A methionine on one strand of the target, a GRAM domain-containing protein from Thermoplasmata, offers a hydrophobic foothold to both chains of an antibody Fv. Around it lie the target's N-terminal loop and a helix near its C-terminus.

Target sequence: MIELEKGERVMLEKSANLRGAHRKVPGTLTITNRKLHFIPFLSHRSVTVCMEDIAGVEFVNGLIKKMKVTTEDREYVFSIREAAHVVSLVKALIGSPQDL

Starting Fv: VH: QVQLVQSGAEVKKPGASVKVSCKASGYTFAFAEISWVRQAPGQGIEWMGWILPNSTYANYAQKVQGRVTMTTDRSTSTAYMDLRSLRSDDTAVYYCARQDFDTPRRPLDSYFGYVWGQGTTVTVSS VL: DVVMTQSPLSLPVTLGQPASISCRSSQSLVYSSGYTFLNWFQQRPGQSPRRLIYKASNRDSGVPDRFSGSGSGTDFTLKISRVEAEDVGFYYCMQDMNASFTFGGGTKVEIK

In silico complex, binder last:
Amino acid sequence: MIELEKGERVMLEKSANLRGAHRKVPGTLTITNRKLHFIPFLSHRSVTVCMEDIAGVEFVNGLIKKMKVTTEDREYVFSIREAAHVVSLVKALIGSPQDL
Amino acid sequence: QVQLVQSGAEVKKPGASVKVSCKASGYTFAFAEISWVRQAPGQGIEWMGWILPNSTYANYAQKVQGRVTMTTDRSTSTAYMDLRSLRSDDTAVYYCARQDFDTPRRPLDSYFGYVWGQGTTVTVSS
Amino acid sequence: DVVMTQSPLSLPVTLGQPASISCRSSQSLVYSSGYTFLNWFQQRPGQSPRRLIYKASNRDSGVPDRFSGSGSGTDFTLKISRVEAEDVGFYYCMQDMNASFTFGGGTKVEIK
């Protein structure tokens, strides 16, 4: 169950597949102005990635279009509808010093 | 002071398209989302969608999905709503509105809640 | 989409008296953290809407304290403790859960 802080809003909630060791893991991806949160349909393990911990986000073009989210110690690869647009959303939510 | 200034009134025929502009000033354009709503004569407010500036992602209301495209232009601080295949029941006043959001890297310093444009009347008649 | 139902549709009130507007959603607006995705907007005659209340009970900046919001789950109320002449207009509830927004049908407040 996702917890939201004061000032936190849901920006997107969609079905997605997260890349696992041997197969894709289907679940629900929720993106807020503060984090990405993935809840698998058939697992108790959720994944939370805070926006401040994201070192990079990129669109992966191919047969199946994906979003790759990179932190200091790992990568998360999501297959999601409109992946290029979702990447642009996450980039805007991360922000940059030059937007200030 | 935060301000949203919309393009002028439009008269269109069924089947045409309309593109309404919404120019923002008085804040950093990237720090707030732009929502579009409409209000038919004598009716309530209907949400059409939102877009985050500097993003190509937009979330559209189901009723207009497939007919609407929302975009932004950071260099002019302007948001656009393009509604295609117009019908007579698209006759309405169209408003843009902005709402602040924060991120961990851009904490809120000065926020003004929702600020609305003055509205753009679009009339669709045969 | 979440359906938002307001009552009454028309609310004539006497100056200085309280007013109460009800809003009901077709599904719960309370998220697991206790956040409630319910907003109230005011639209004065001839003007653009403005937000009065967010998260069911928090007044927006510059909103007088005679306005208060309450409720949870699917049932919400906007109250005006003492109606003033400037409060004439339409009031709308709005949900912003799951990044998909819907408005109630509106309540016309007028002085009798």

Every structure here is predicted, and every change in binding is a computational model's judgment of that structure, with nothing measured. Numbering runs sequentially along each chain, with no antibody scheme. Binder residues are marked heavy or light.

At the start, that methionine, target M11, meets heavy W50, heavy L52 and light A99. Heavy S55, T56 and Y57 in CDR-H2 lie along the helix at target H85, S88 and L89, while heavy E33 forms a salt bridge with target R9. CDR-H3 reaches target N33, R34 and M51, and CDR-L1 covers the N-terminal loop. Each trial mutates the best design so far, called the parent sequence, and is compared with it.

Trial 1 combines heavy Y57R, D102N and P104I, and is predicted to bind far worse. In the parent sequence, heavy Y57 rests on target L12, H85 and L89, heavy D102 pairs with target R34, and heavy P104 lies against target R34, M51 and E52. The variant cannot be placed reliably. Putting a charge beside leucines and removing a salt bridge are both plausible costs.

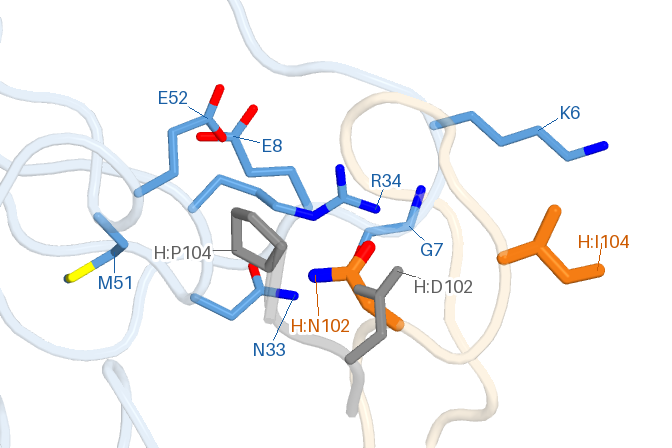
Heavy P104I and D102N, overlaid on the parent pose near target N33, R34 and M51, with old side chains gray, new ones orange and target residues blue. Dashes in these pictures mark polar contacts in a single prediction; only those that persist from model to model count as bonds in the text.

Trial 2, heavy P107R with light F101H, is superior by the score and becomes the parent sequence. The contacts do not explain why. Heavy P107 has no lasting partner, and the arginine sits near the like charge of target R34. Light position 101 grazes target R9 with either ring, and heavy R106 loses its hydrogen bond to the backbone of target A92.

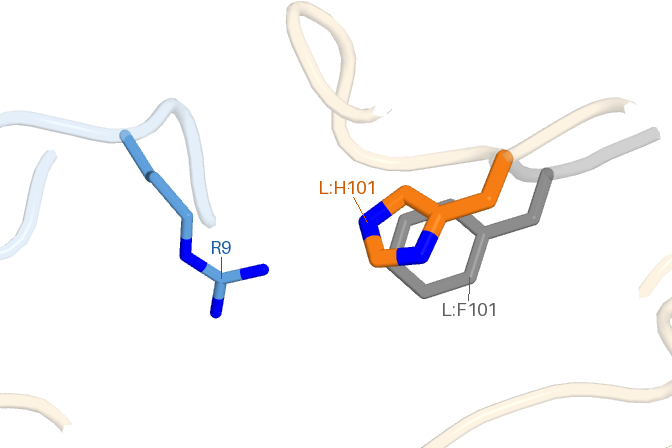
Light F101H beside target R9.

Trial 3 makes heavy Y57N and light S32R, and predicted binding is far worse. Heavy Y57 covers target L12, K14, H85 and L89, whereas light S32 only brushes target E3. No dependable pose emerges, but a small polar asparagine seems a poor substitute for a ring on this largely hydrophobic patch.

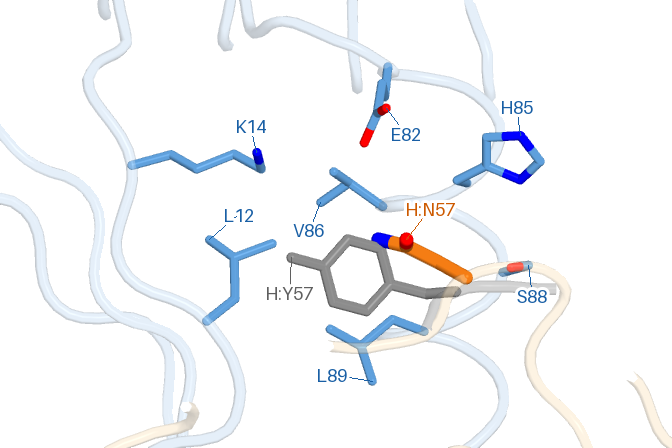
Heavy Y57N, overlaid on the parent pose near target L12, H85 and L89.

Trial 4 brings together heavy Y57F, light Y31R and light Y35N. It is predicted to bind better, and all three are carried forward. Heavy F57 still covers target L12, H85 and L89, suggesting that the hydroxyl is dispensable. Light R31 keeps the contact with target L4, adds target M1 and hydrogen-bonds to the backbone of target I2. Light N35 trades packing against target K6 and G7 for hydrogen bonds to the backbone of target L4 and E5. A loop's exposed backbone may suit these polar partners, though no mutation can be credited alone.

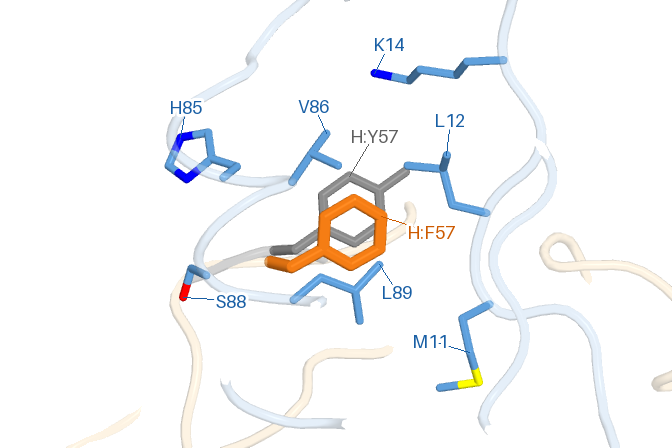
Heavy Y57F among target L12, H85, V86 and L89.

With heavy F31L, Q99E and Y111E, trial 5 is inferior by the score. Heavy E99 turns a faint contact with target R9 into a salt bridge, heavy position 31 loses its slight touch on target D99, and heavy position 111 stays unengaged. Since heavy E33 pairs with target R9 from the start, more acid may bring little to offset the cost of shedding water.

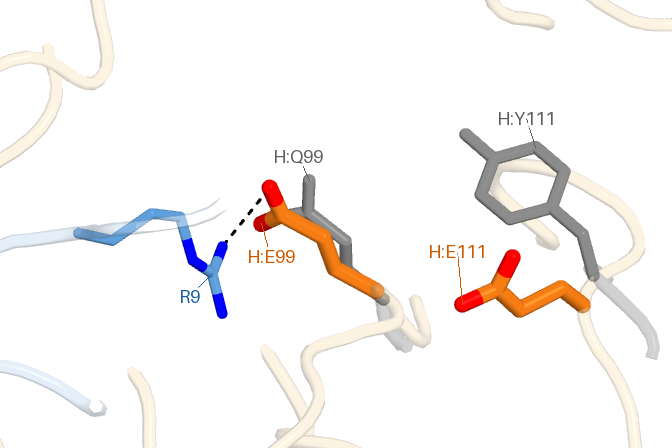
Heavy Q99E and Y111E with target R9.

Trial 6 introduces heavy N54G, heavy Q99E and light H101Y, and is far inferior by the score. The salt bridge to target R9 appears again, while light Y101, like the histidine, only skims that arginine. Glycine gives up the contact of heavy N54 with target A92, and heavy S55 stops packing against target S88. A looser hold on the helix may outweigh the gains, which include new packing by heavy F101.

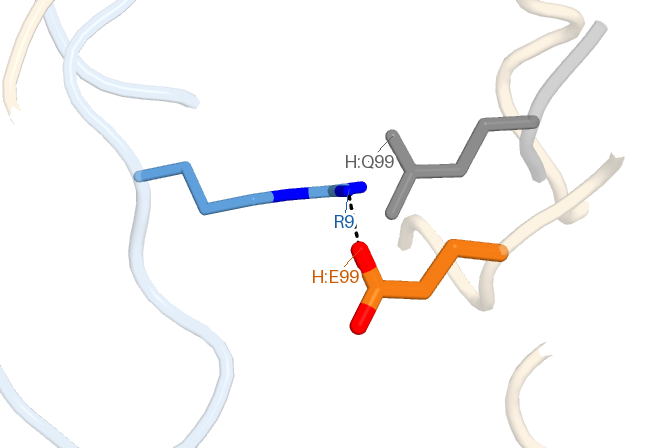
Heavy Q99E next to target R9.

Heavy W50V and light N98K make up trial 7, which is predicted to bind worse. Light K98 replaces a marginal contact with target V10 by a salt bridge to target E13. However, heavy V50 no longer reaches target M11 as the tryptophan does, and heavy N59 loses its hydrogen bond to that residue's backbone. The new charge pair probably cannot repay uncovering the methionine.

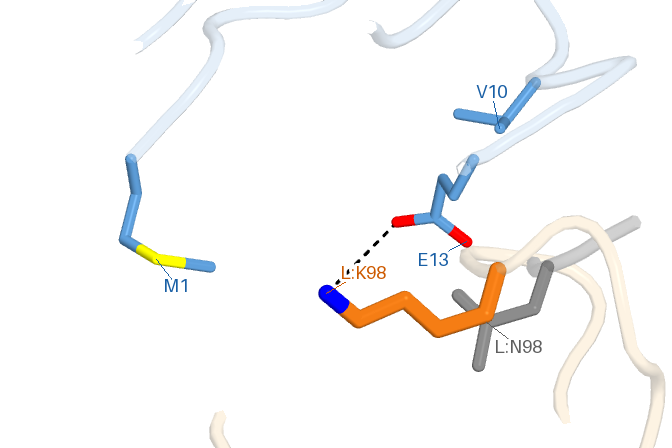
Light N98K with target M1, V10 and E13.

In trial 8, heavy T56S, F101L and R106P give a design predicted to bind far worse. Heavy T56 hydrogen-bonds to target H85 and S88 through both side chain and backbone, and serine retains only the side-chain bonds. Heavy L101 meets target M11 where phenylalanine grazes target L93, and heavy P106 loses the arginine's contact with target L100. Threonine's branching may help shape CDR-H2, and proline may distort CDR-H3.

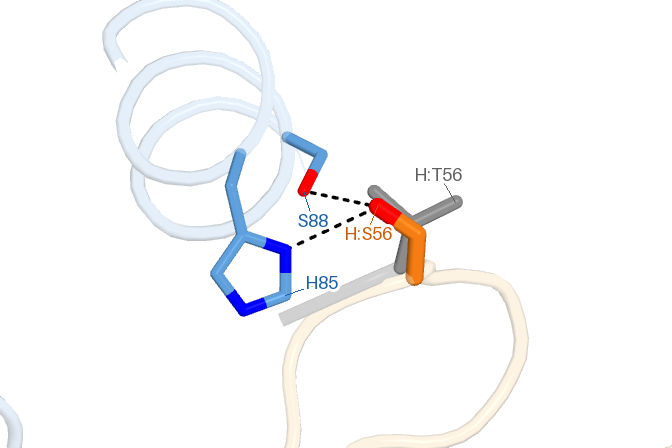
Heavy T56S beside target H85 and S88.

Trial 9 pairs heavy F31A with heavy F101Y and is inferior by the score. Alanine drops a faint contact with target D99, and the ring at heavy 101 moves from the edge of target L93 onto target G7, E8 and R9. Elsewhere, heavy T56 loses most of its hydrogen bonding to the helix, which may be the greater cost.

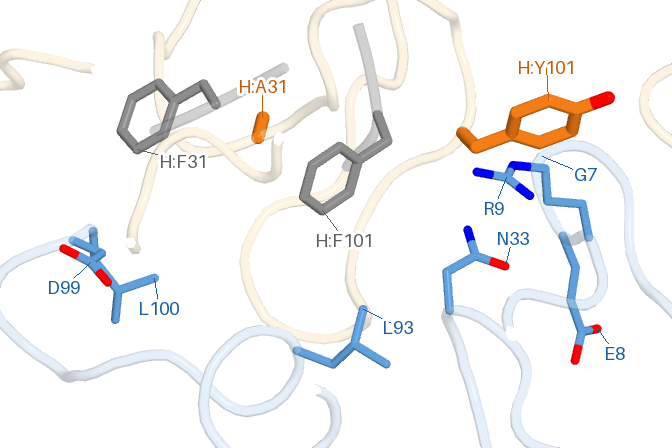
Heavy F101Y and F31A with target G7, E8, R9, L93 and D99.

For trial 10, the mutations are heavy T56S, heavy R106V and light R31M, and predicted binding is far worse. Heavy V106 keeps the contact with target L100, but heavy S56 has no stable hold on target H85 or S88. Light M31 leaves target M1, I2 and L4 for a glancing contact with target V10, and its side chain cannot donate arginine's hydrogen bond. The helix and loop contacts appear to loosen together.

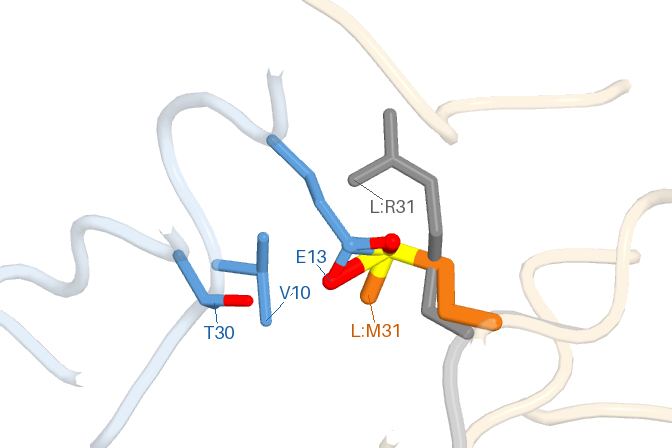
Light R31M near target V10, E13 and T30, with the parent binder overlaid on the new pose.

Trial 11 carries heavy T56N, heavy N59K and light F37H. By the score it is far inferior, and its pose is uncertain. In the parent sequence, heavy T56 bonds to target H85 and S88, heavy N59 bonds to the backbone of target M11, and light F37 leans on target L4. Any of these disturbances could be responsible.

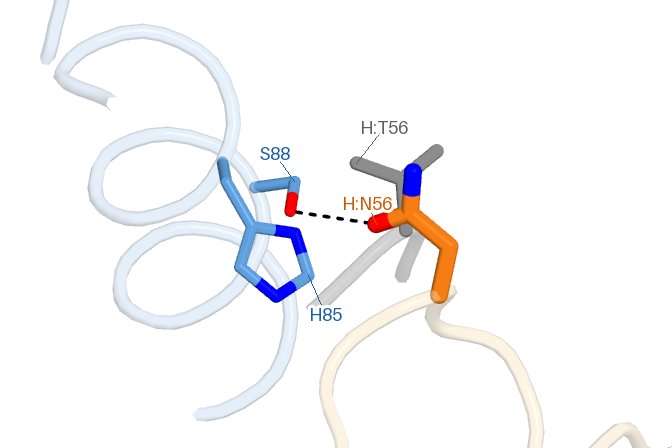
Heavy T56N with target H85 and S88.

Trial 12, with heavy L52D, heavy R106Y and light S32L, is predicted to bind far worse. The replaced residues respectively touch target M11, touch target L100 and hydrogen-bond to the backbone of target L4. There is no trustworthy structure for the variant, but a carboxylate against methionine is likely unfavorable, and leucine lacks serine's hydroxyl.

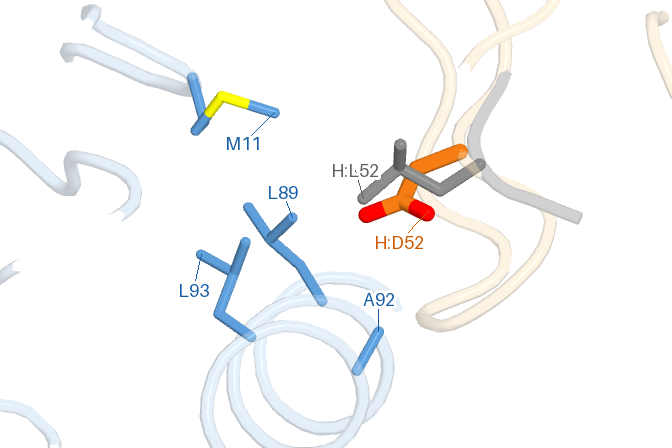
Heavy L52D, overlaid on the parent pose near target M11, L89, A92 and L93.

Heavy N59P, heavy R106N and light A99L leave trial 13 far inferior by the score. The model settles on no convincing complex, so only the old contacts offer clues. Proline cannot reproduce the hydrogen bond from heavy N59 to target M11, and asparagine may fall short of target L100. Leucine could crowd target V10, M11 and L12, which light A99 just reaches.

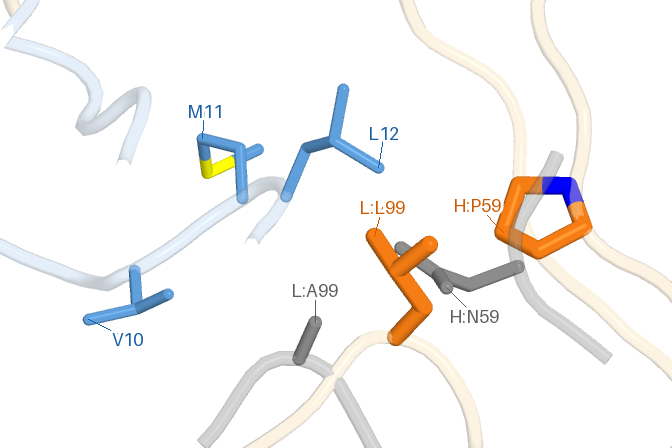
Light A99L and heavy N59P along target V10, M11 and L12.

Trial 14 combines heavy L52Y, light G34D and light M97F, and is predicted to bind better, making it the parent sequence. Where heavy L52 contacts only target M11, tyrosine spans target M11, L89, A92 and L93, joining strand to helix. Light position 34 remains free of the target, and light position 97 still grazes target V10. CDR-H3 also adjusts, with heavy D102 gaining a backbone hydrogen bond to target G7 and heavy T103 leaving target L93. The broad ring is the likeliest contributor, although it is not tested alone.

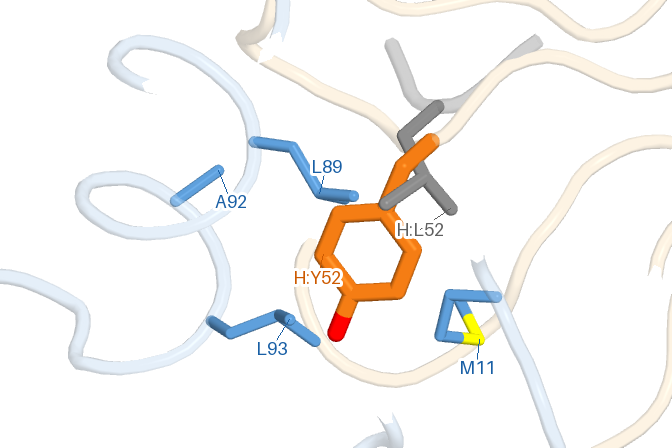
Heavy L52Y among target M11, L89, A92 and L93.

Trial 15 makes heavy P53R, N54S and P104M, and the result is inferior by the score. Heavy R53, like the proline, has only marginal contacts. Heavy S54 loses asparagine's hydrogen bond to target D99, and heavy M104 keeps target M51 while exchanging target L93 for E52 and I94. Heavy D102 also parts from target G7, perhaps because heavy P104 helps hold the loop in shape.

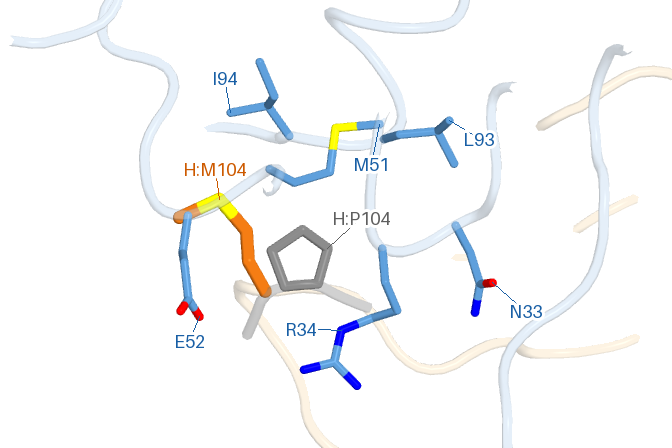
Heavy P104M near target M51, E52, L93 and I94.

In trial 16, heavy N54G, heavy F101I and light D34G yield a variant predicted to bind worse. The hydrogen bond to target D99 disappears again. Heavy I101 keeps target N33 but swaps target R9 for M11, and light position 34 has no steady partner either way. Heavy Y52 withdraws from target M11 and L89, possibly because the nearby glycine makes CDR-H2 more flexible.

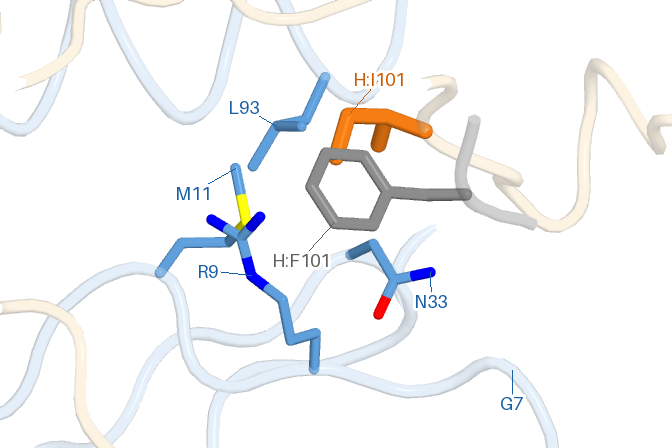
Heavy F101I with target R9, M11 and N33.

Trial 17 introduces heavy T56H, heavy D102E and light F37K, and is predicted to bind far worse. Its placement is unresolved. Histidine may be too bulky for the bonds heavy T56 makes with target H85 and S88, and glutamate may upset the fit of heavy D102 among target G7, N33 and R34. Lysine puts a charge where light F37 meets target L4.

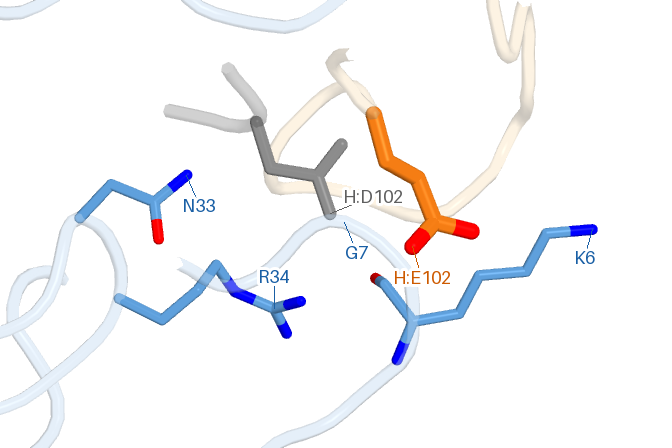
Heavy D102E beside target G7, N33 and R34.

With heavy W50F, S55R and F57W, trial 18 is far inferior by the score. Heavy F50 still touches target M11, heavy R55 moves from target S88 to K91 and A92, and heavy W57 keeps most of the old packing while adding hydrogen bonds to target H85 and S88. Yet heavy Y52 loses target M11 and L89, and heavy T56 loses its backbone bond to target H85. The larger side chains may displace their neighbors.

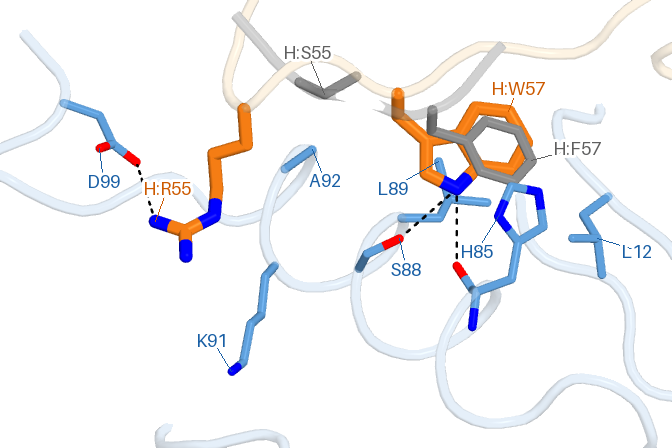
Heavy F57W and S55R near target H85, S88, K91 and A92, with the parent binder overlaid on the new pose.

The best design overall comes from trial 14. It has a confidently modelled interface and is predicted to bind far better than the start. It carries heavy L52Y, Y57F and P107R, with light Y31R, G34D, Y35N, M97F and F101H.

Final Fv: VH: QVQLVQSGAEVKKPGASVKVSCKASGYTFAFAEISWVRQAPGQGIEWMGWIYPNSTFANYAQKVQGRVTMTTDRSTSTAYMDLRSLRSDDTAVYYCARQDFDTPRRRLDSYFGYVWGQGTTVTVSS VL: DVVMTQSPLSLPVTLGQPASISCRSSQSLVRSSDNTFLNWFQQRPGQSPRRLIYKASNRDSGVPDRFSGSGSGTDFTLKISRVEAEDVGFYYCMQDFNASHTFGGGTKVEIK

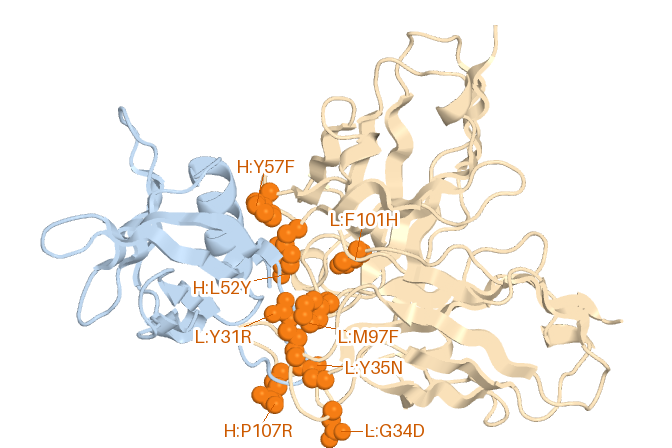
The whole final complex, with the target pale blue, the binder pale orange and side chains that differ from the start as orange spheres.

Because every trial changes several residues, preferences at single positions are inferences. The predictions chiefly favor aromatic cover for the hydrophobic surface between strand and helix: heavy W50 on target M11, heavy Y52 reaching from there to target L89, A92 and L93, and heavy F57 on target L12, H85, V86 and L89. Between the rings they favor compact polar residues, with heavy N54 bonding to target D99, heavy S55 against target S88, and heavy T56 bonding to target H85 and S88. Every variant that replaces this threonine is predicted to bind far worse.

Around that core, the favored design places heavy E33 and F101 at target R9, heavy D102 among target G7, N33 and R34, and heavy P104 against target M51 and L93. Heavy R74 and R107 form salt bridges with target D99 and E5, respectively. The N-terminal loop appears to suit backbone hydrogen bonds from light S32 and N35, with light R31 and F37 resting on target L4.

The predictions argue against combinations that put charged or small polar residues on the hydrophobic patch, shrink heavy W50, place glycine at heavy 54, or add bulk at heavy 55 to 57. They also give no reason to trade existing packing and hydrogen bonds for an extra salt bridge to target R9 or E13.